# Side-chain swaps in an antibody against early nodulin-like protein 16

Our target is the phytocyanin domain of early nodulin-like protein 16 from Arabidopsis thaliana: KRWTVGDNKFWNPNINYTIWAQDKHFYLDDWLYFVYERNQYNVIEVNETNYISCNPNNPIANWSRGAGRDLVHLNVTRHYYLISGNGGGCYGGMKLAVLVEK

Our starting antibody Fv, with heavy (H:) and light (L:) chains each numbered sequentially, is: VH: EVQLLESGGGLVQPGGSLRLSCAASGFTFSKSYMSWVRQAPGKGLEWVSSINPLGDVTYYADSVKGRFTISRDNSKNTLYLQMNSLRAEDTAVYYCARLPQYDFYYEDSNAVWGQGTTVTVSS VL: QAVLTQPASLSASPGASASLTCTLRSGIKVSGNLIYWYQQKPGSPPQYLLRYFSDSNKQQGSGVPSRFSGSKDASANAGILLISGLQSEDEADYYCMIWYGNAQVFGGGTKLTVL

The predicted pose of the binder on its target:
Amino acid sequence: KRWTVGDNKFWNPNINYTIWAQDKHFYLDDWLYFVYERNQYNVIEVNETNYISCNPNNPIANWSRGAGRDLVHLNVTRHYYLISGNGGGCYGGMKLAVLVEK
Amino acid sequence: EVQLLESGGGLVQPGGSLRLSCAASGFTFSKSYMSWVRQAPGKGLEWVSSINPLGDVTYYADSVKGRFTISRDNSKNTLYLQMNSLRAEDTAVYYCARLPQYDFYYEDSNAVWGQGTTVTVSS
Amino acid sequence: QAVLTQPASLSASPGASASLTCTLRSGIKVSGNLIYWYQQKPGSPPQYLLRYFSDSNKQQGSGVPSRFSGSKDASANAGILLISGLQSEDEADYYCMIWYGNAQVFGGGTKLTVL
Repeated sequence: KRWTVGDNKFWNPNINYTIWAQDKHFYLDDWLYFVYERNQYNVIEVNETNYISCNPNNPIANWSRGAGRDLVHLNVTRHYYLISGNGGGCYGGMKLAVLVEK
Repeated sequence: EVQLLESGGGLVQPGGSLRLSCAASGFTFSKSYMSWVRQAPGKGLEWVSSINPLGDVTYYADSVKGRFTISRDNSKNTLYLQMNSLRAEDTAVYYCARLPQYDFYYEDSNAVWGQGTTVTVSS
Repeated sequence: QAVLTQPASLSASPGASASLTCTLRSGIKVSGNLIYWYQQKPGSPPQYLLRYFSDSNKQQGSGVPSRFSGSKDASANAGILLISGLQSEDEADYYCMIWYGNAQVFGGGTKLTVL
């Protein structure tokens, strides 16, 4: 299944992505789809510590491809922590934590 | 009551150094992104530096890179700005500020500013 | 070209409305930016007023009267602070701010005079 993160609000600041995610179940081989203004924000995967602190350094992965439409493949049953590492996005609420179920 | 209280300003000669402090109370300092913003006499606001909650990520305006160092001590709820190689154009009121931070509690969305401490750089 | 441009001054009568603009430079789209607004009275630190991304994504500062509101004019590439029902205590300097990369960038400020 492909999930559009934030639904019709997309990947933008001042949106509560914990609320967006809380009524959903994410399974192995699902996809997260991030839509945003190109070059203004990004999509990076970080560990839990850096998710909490909004630290964009040494990410697990950079999922950004430059078009502002990025797909994250949920291919491991674990927590994924995704933030915008630029544009003040993470401090503005652009952070998402999901747990992938089998 | 949320409060930020700056200190350490004063008169200093060009090339000198000062260390500013900002004491925080009334909020969880260790979870807050903090900034220094300055205002030269009769001029607008200029962002100087920011530091993340853990203190391991720092950012600086180009005008101060290499001369100023932002730091924090979360055990003392205190933010610092070490200013070296001071120039006349660094003369300003220096404000400590807590940035709005979106999280589950919404009350952290408000910015809080201190009263400022004055730095004057002149011969 | 400055990242954010604000008119240096604006005058308006008590009871009227003032529309304060914050124009982003060419190459930065207002539609993709969260616009923060601050008020500063003489001798005082700035105070947070509000932030605006869209009508469904905005935040009023604590204790800020509802006569202060944000909007955007996409054709002018500008954020807008609207102050309705102007009162004499609204006479102040007003600054917009955005994140630009990892920096915070303030506009030059608008001095609002209430005549």

All structures and binding effects here are model predictions, so experiments might show something different.

1. We begin with H:Y102D, which trades an aromatic ring in CDR-H3 for a short, negatively charged side chain. The starting antibody, our working design for now, cannot be placed reliably on the target, so we don't know what any of its residues touch. Think of H:Y102D as a predicted downgrade to binding. The candidate's placement is also uncertain, but one reading is that this position prefers a large, nonpolar surface to a charge.

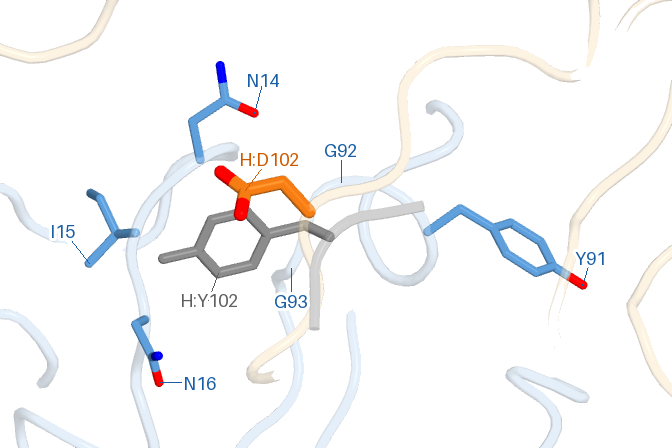
H:Y102D is shown near target N14, I15, N16, Y91, G92 and G93, with the old side chain in gray, the new one in orange and the target's residues in blue. Dashes in these pictures mark polar contacts in a single prediction; only those that persist from model to model count as bonds in the text.

2. Further along CDR-H3, H:Y105P replaces a tyrosine with proline, which restricts the backbone. For this candidate, we'd expect binding to be on par with the working design's. No dependable binding geometry emerges, and we keep the tyrosine. Since such a drastic swap makes little difference, the ring may contribute little in this setting.

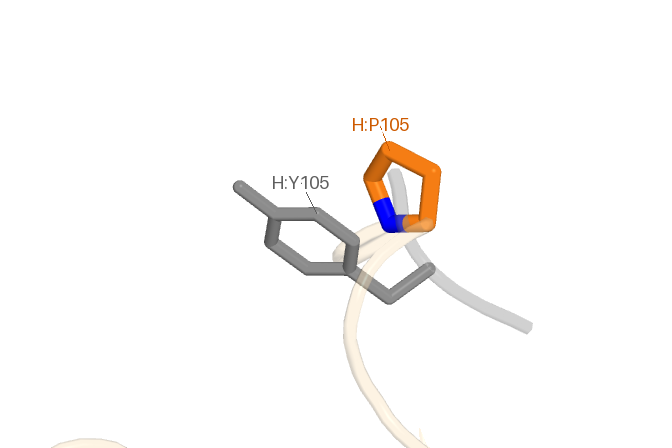
H:Y105P is shown with no target residue close enough to draw.

3. Over in CDR-L1, L:K29H exchanges a long, positive lysine, whose partners we can't yet assign, for a shorter and mostly neutral histidine. Set against the working design, the candidate's predicted binding is judged worse. There are no trustworthy contacts to inspect, though the lysine's charge or reach may be useful. It stays.

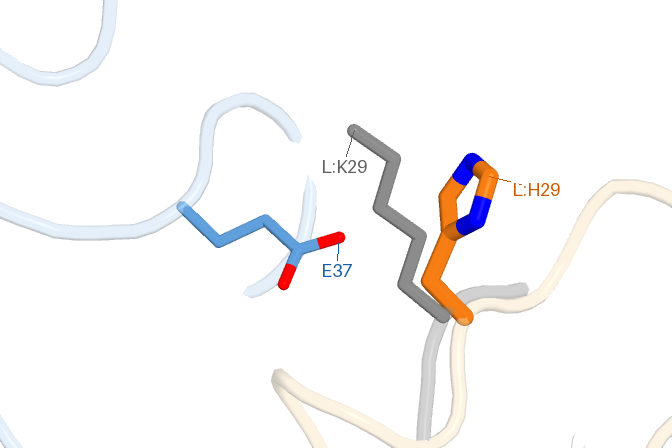
L:K29H is shown beside target E37.

4. H:D56K reverses a charge in CDR-H2, turning a short aspartate into a long lysine. After this swap, the binder is predicted to hold the target more loosely than the working design does. Neither version has a clear position on the target, so we can't say whether charge or length is responsible. We keep the aspartate.

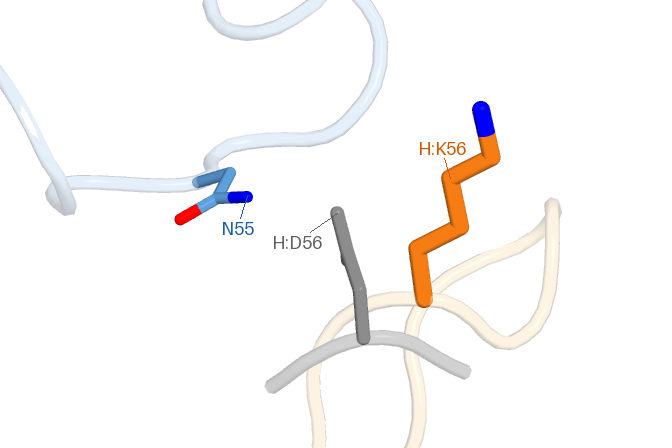
H:D56K is shown beside target N55.

5. H:Y33F removes just the hydroxyl from a CDR-H1 tyrosine whose contacts are unknown. Think of it as a neutral swap for predicted binding. The complex remains poorly defined, and the hydroxyl seems to matter little in this background. The working design is unchanged.

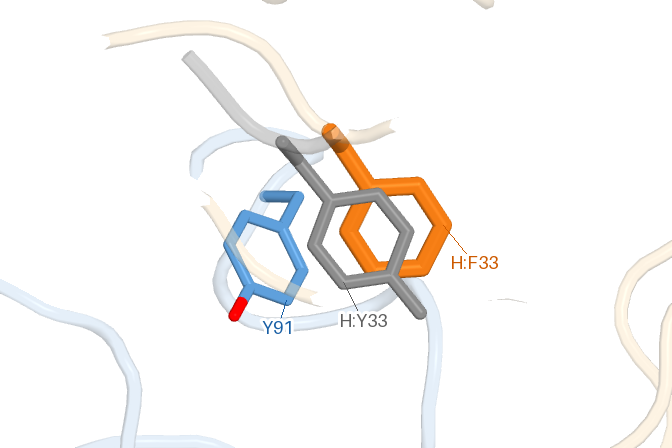
H:Y33F is shown next to target Y91.

6. This candidate combines H:V57Y in CDR-H2, H:Y102Q in CDR-H3 and L:W99S in CDR-L3, adding an aromatic ring at one site and replacing two others with polar groups. We'd expect its binding to be weaker than the working design's. It offers no reliable contacts, and we set it aside. Losing aromatic surface could be the cost, but we can't pin the result on any one swap.

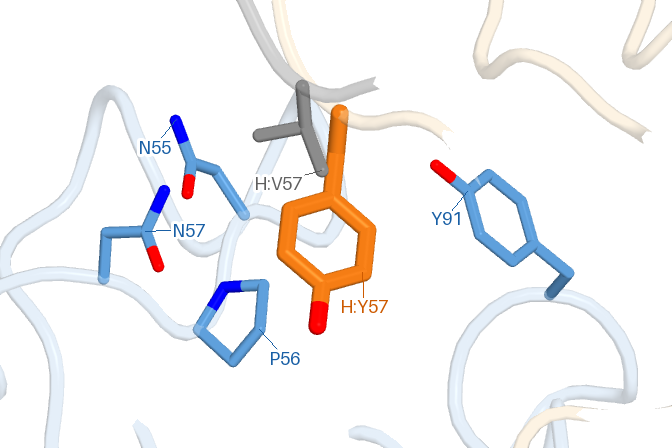
H:V57Y is shown with target N55, P56, N57 and Y91.

7. Back in CDR-H3, H:Q101F puts a hydrophobic ring in place of a polar glutamine. Compared with the working design, its computed binding is judged equivalent. The antibody still has no settled placement, which suggests that simply adding an aromatic group to this loop isn't enough. The glutamine stays.

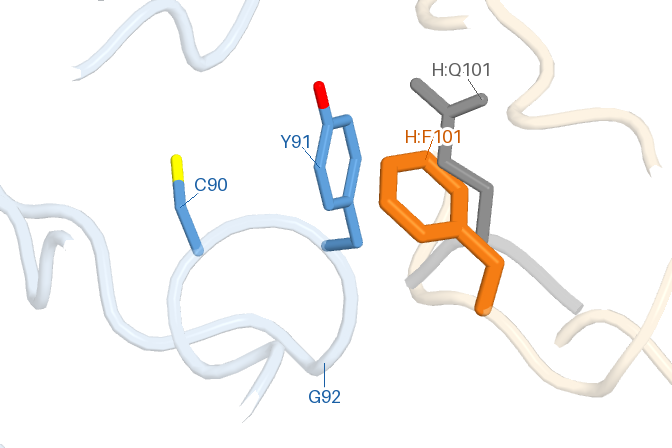
H:Q101F is shown with target C90, Y91 and G92.

8. Now H:Q101F comes with H:D103T and H:F104Y, so CDR-H3 gains a ring, loses a negative charge and has a hydroxyl added to an existing ring. After these swaps, the modelled binder holds on about as tightly as the working design does. Without a credible picture of the interface, we can't tell whether each is harmless or their effects cancel. None is carried forward.

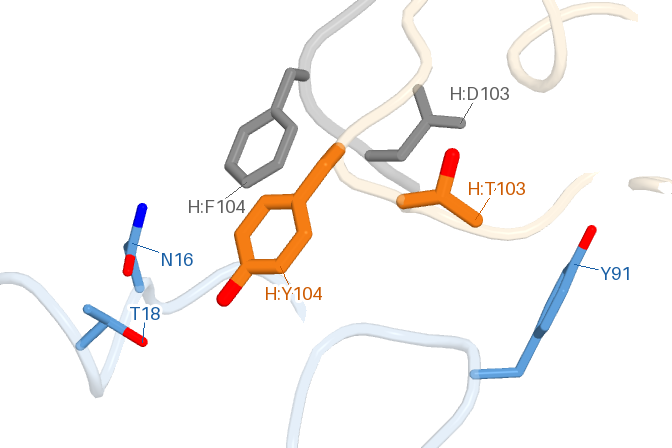
H:F104Y and H:D103T are shown with target N16, T18 and Y91, with the old binder laid onto the new pose.

9. H:N110M replaces an asparagine near the end of CDR-H3 with a flexible, nonpolar methionine. Think of this swap as making no real difference to expected binding. The binding geometry stays unresolved, so no contacts explain the tolerance, and we retain the asparagine.

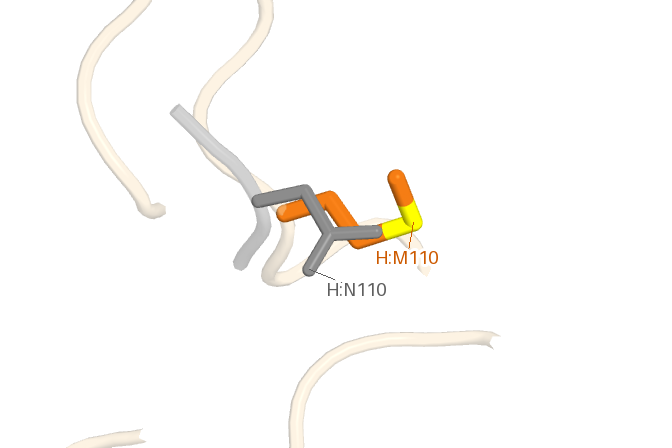
H:N110M is shown with no target residue within drawing range.

10. H:Y102F takes the hydroxyl off a CDR-H3 tyrosine whose partners we have been unable to assign. For this candidate, we'd expect stronger binding than the working design's. The antibody now has a placement we can interpret, with H:F102 resting against target N16 and G93. Aspartate here fares worse than tyrosine, as does the combination containing glutamine, so the site probably favors a nonpolar ring. Glycine has no side chain, which can let such a ring lie close to the target's backbone. This candidate becomes the working design.

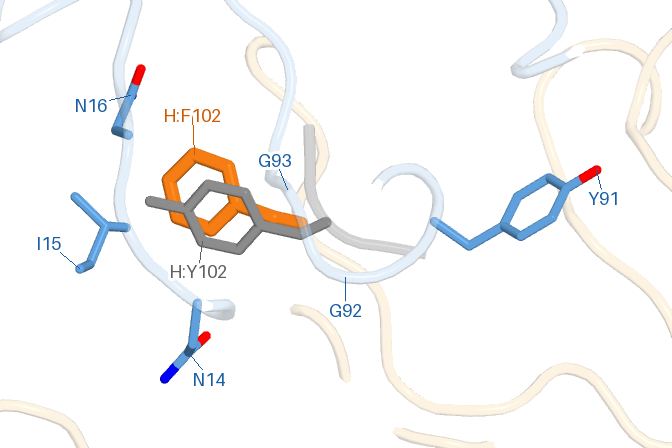
H:Y102F is shown among target N14, I15, N16, Y91, G92 and G93.

11. H:V57P introduces proline into CDR-H2, where the valine leans on target N55. Weighed against the working design, its predicted binding comes out worse. The proline reaches target N55, P56 and N57, while H:N52 gains contact with target N55 and hydrogen bonds to target Y91 and the backbone of target C54. However, H:D56 loses its hydrogen bond to target N55, and H:F102 comes away from target N16. Proline may shift the fit so that these losses outweigh the gains. We keep the valine.

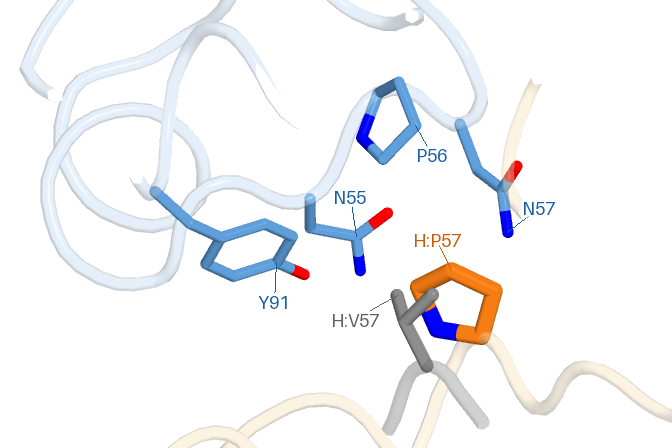
H:V57P is shown with target N55, P56, N57 and Y91.

12. L:N57M changes a CDR-L2 asparagine that sits against target N14 and hydrogen-bonds both to that residue and to the backbone of target P13. After the swap, the binder is predicted to hold on far more loosely than the working design does. It can no longer be placed with confidence. Methionine lacks the amide that makes those bonds, which is a likely reason, and the asparagine stays.

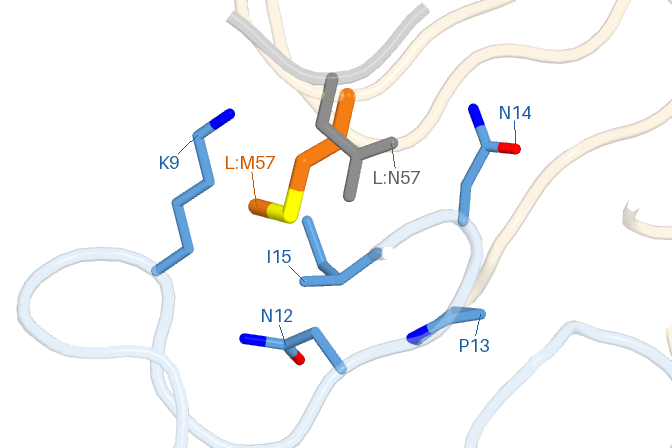
L:N57M is shown with target K9, N12, P13, N14 and I15.

13. Here we change all three heavy-chain loops, with H:Y33F, H:P53L and H:F104Y. Beforehand, H:Y33 lies against target Y91, H:P53 only grazes target S53 and Y91, and H:F104 meets target N16. Think of this set as a large upgrade to predicted binding. H:F33 keeps the contact with target Y91, which L:W99 now touches too, and H:L53 settles against target S53. H:Y104 contacts target N16, T18 and K95 and hydrogen-bonds to the backbone of target G93 and K95. A closer fit across several loops may explain the gain, though this candidate alone can't divide the credit. All three swaps enter the working design.

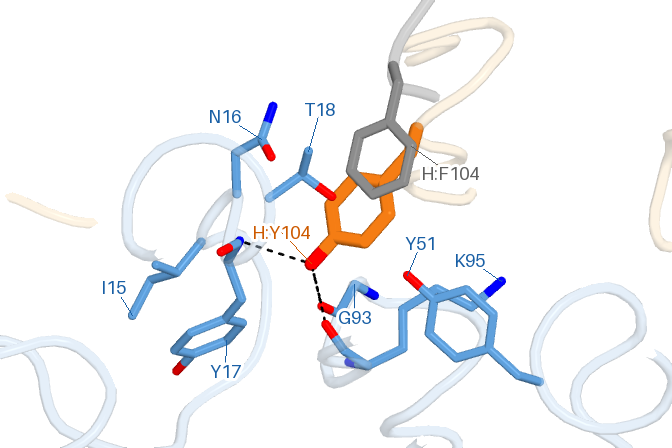
H:F104Y is shown with target I15, N16, Y17, T18, Y51, G93 and K95.

14. H:F33Y restores the hydroxyl to the CDR-H1 ring that rests on target Y91. For this candidate, we'd expect binding to be weaker than the working design's. The tyrosine touches target C54 as well as Y91. Elsewhere, H:V57 reaches target P56, H:Y104 reaches target Y51, and H:E107 hydrogen-bonds to target N16. But the salt bridge from L:K29 to target E37 disappears, as does the packing of H:N52 on target Y91 and of L:F53 on target P13. The hydroxyl may nudge the whole antibody into a less favorable position. We keep phenylalanine, whose benefit seems to depend on its background, since it makes no difference in candidate 5.

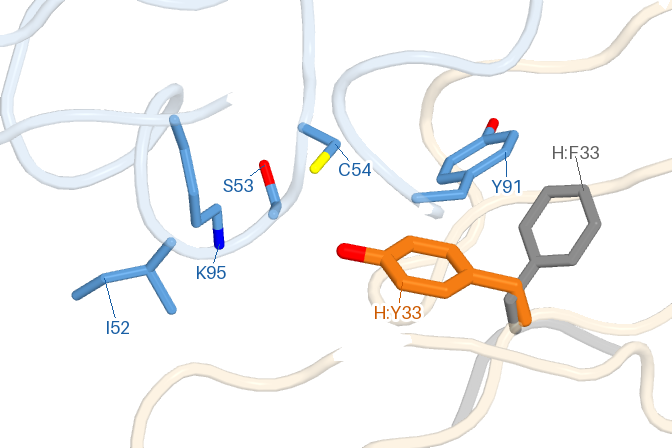
H:F33Y is shown with target I52, S53, C54, Y91 and K95.

15. L:N57V puts a small, branched valine in place of the CDR-L2 asparagine that bonds to target N14 and the backbone of target P13. Against the working design, its computed binding is judged far worse. The complex loses its well-defined arrangement, and we drop the swap. Valine is close to asparagine in size, so missing hydrogen bonds look a likelier cause than bulk.

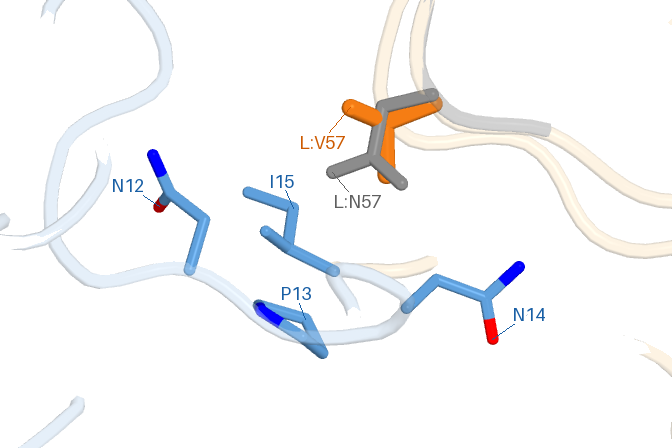
L:N57V is shown with target N12, P13, N14 and I15.

16. L:N57W replaces that same asparagine, the partner of target P13 and N14, with tryptophan, which offers a broad ring and a hydrogen-bond donor. After this swap, we expect the binder to grip far more loosely than the working design does. No reliable placement results, and asparagine stays. Flexible, branched and aromatic replacements all fare badly, suggesting that this stretch of target suits a compact amide able to both donate and accept hydrogen bonds.

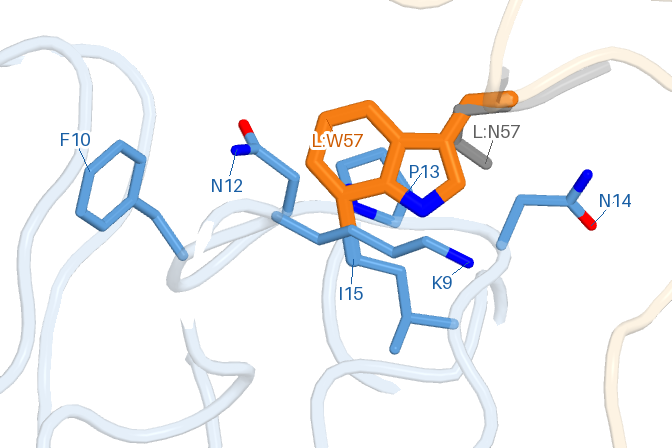
L:N57W is shown with target K9, F10, N12, P13, N14 and I15.

17. In CDR-L3, L:W99E substitutes glutamate for a tryptophan that lies across target G87, G88 and Y91. Think of it as a large downgrade to modelled binding. The candidate's position on the target becomes uncertain. Exposed glycine backbone and a tyrosine ring plausibly suit a broad, flat partner, whereas glutamate covers less surface and carries a charge that is costly to bury. We keep the tryptophan.

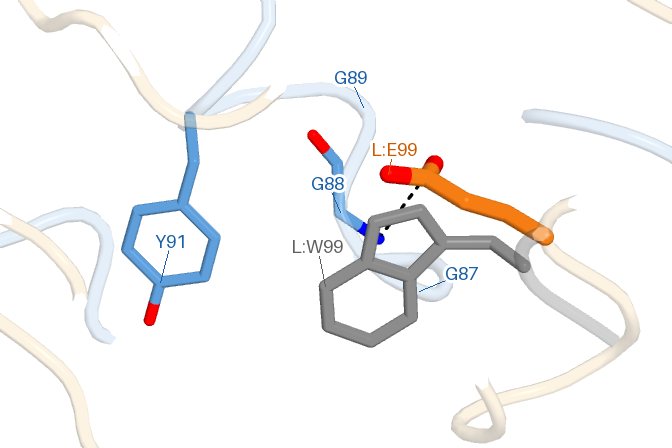
L:W99E is shown with target G87, G88, G89 and Y91.

18. H:Y104Q puts glutamine in place of the CDR-H3 tyrosine that contacts target N16, T18 and K95 and hydrogen-bonds to the backbone of target G93 and K95. For this candidate, we'd expect binding to be stronger than the working design's. Yet the glutamine touches only target T18, so its contacts don't explain the gain. Perhaps a slimmer, more flexible side chain lets the rest of the loop sit more comfortably. We carry the swap forward.

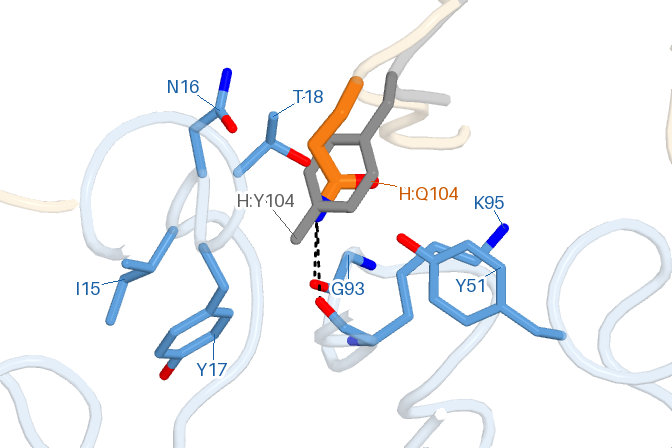
H:Y104Q is shown with target I15, N16, Y17, T18, Y51, G93 and K95.

Candidate 18 is the best design overall, differing from the start by H:Y33F, H:P53L, H:Y102F and H:F104Q. Its predicted binding is far better than the starting antibody's, although confidence in the modelled interface is only moderate.

Its sequence is: VH: EVQLLESGGGLVQPGGSLRLSCAASGFTFSKSFMSWVRQAPGKGLEWVSSINLLGDVTYYADSVKGRFTISRDNSKNTLYLQMNSLRAEDTAVYYCARLPQFDQYYEDSNAVWGQGTTVTVSS VL: QAVLTQPASLSASPGASASLTCTLRSGIKVSGNLIYWYQQKPGSPPQYLLRYFSDSNKQQGSGVPSRFSGSKDASANAGILLISGLQSEDEADYYCMIWYGNAQVFGGGTKLTVL

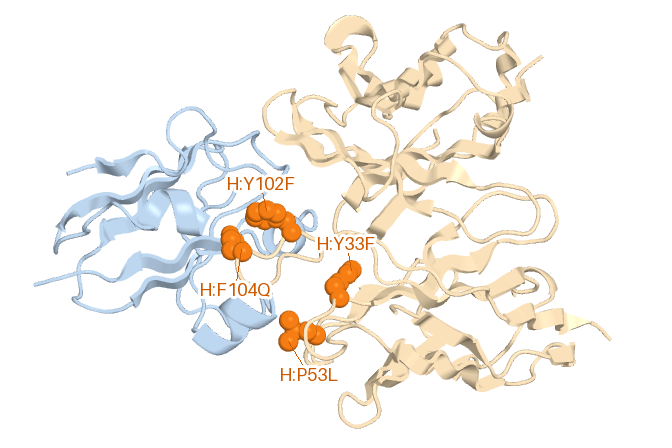
The whole final complex is shown with the target in pale blue, the binder in pale orange and the side chains that differ from the start as orange spheres.

So what does this target want from a binder? The predictions favor aromatic side chains around target Y91 and the nearby glycines. H:F33 and H:Y59 rest against target Y91, with H:Y59 also hydrogen-bonding to it, and L:W99 covers target G87, G88 and Y91. H:F102 lies against target I15, N16, G92 and G93, and its backbone bonds to that of target Y91. Phenylalanine is preferred to tyrosine at H:102 and, in the improved background, at H:33.

Around those rings, the predictions favor well-matched polar groups. L:K29 supplies a positive charge for target E37, and H:D56 hydrogen-bonds to target N55, with H:V57 packed against the same residue. Nearby, H:L53 meets target S53, though its contribution is never isolated. Asparagine is strongly preferred at L:57, with a caution about the reason: its hydrogen bonds belong to earlier working designs, and in the final model it rests on target I15 while L:R51 bonds to target N14. At H:104, glutamine is favored over tyrosine.

The predictions argue against acidic side chains at H:102 and L:99, hydrophobic replacements at L:57, histidine at L:29, lysine at H:56 and proline at H:57. They also favor judging each swap across the whole interface, because a residue can gain contacts of its own while expected binding gets weaker.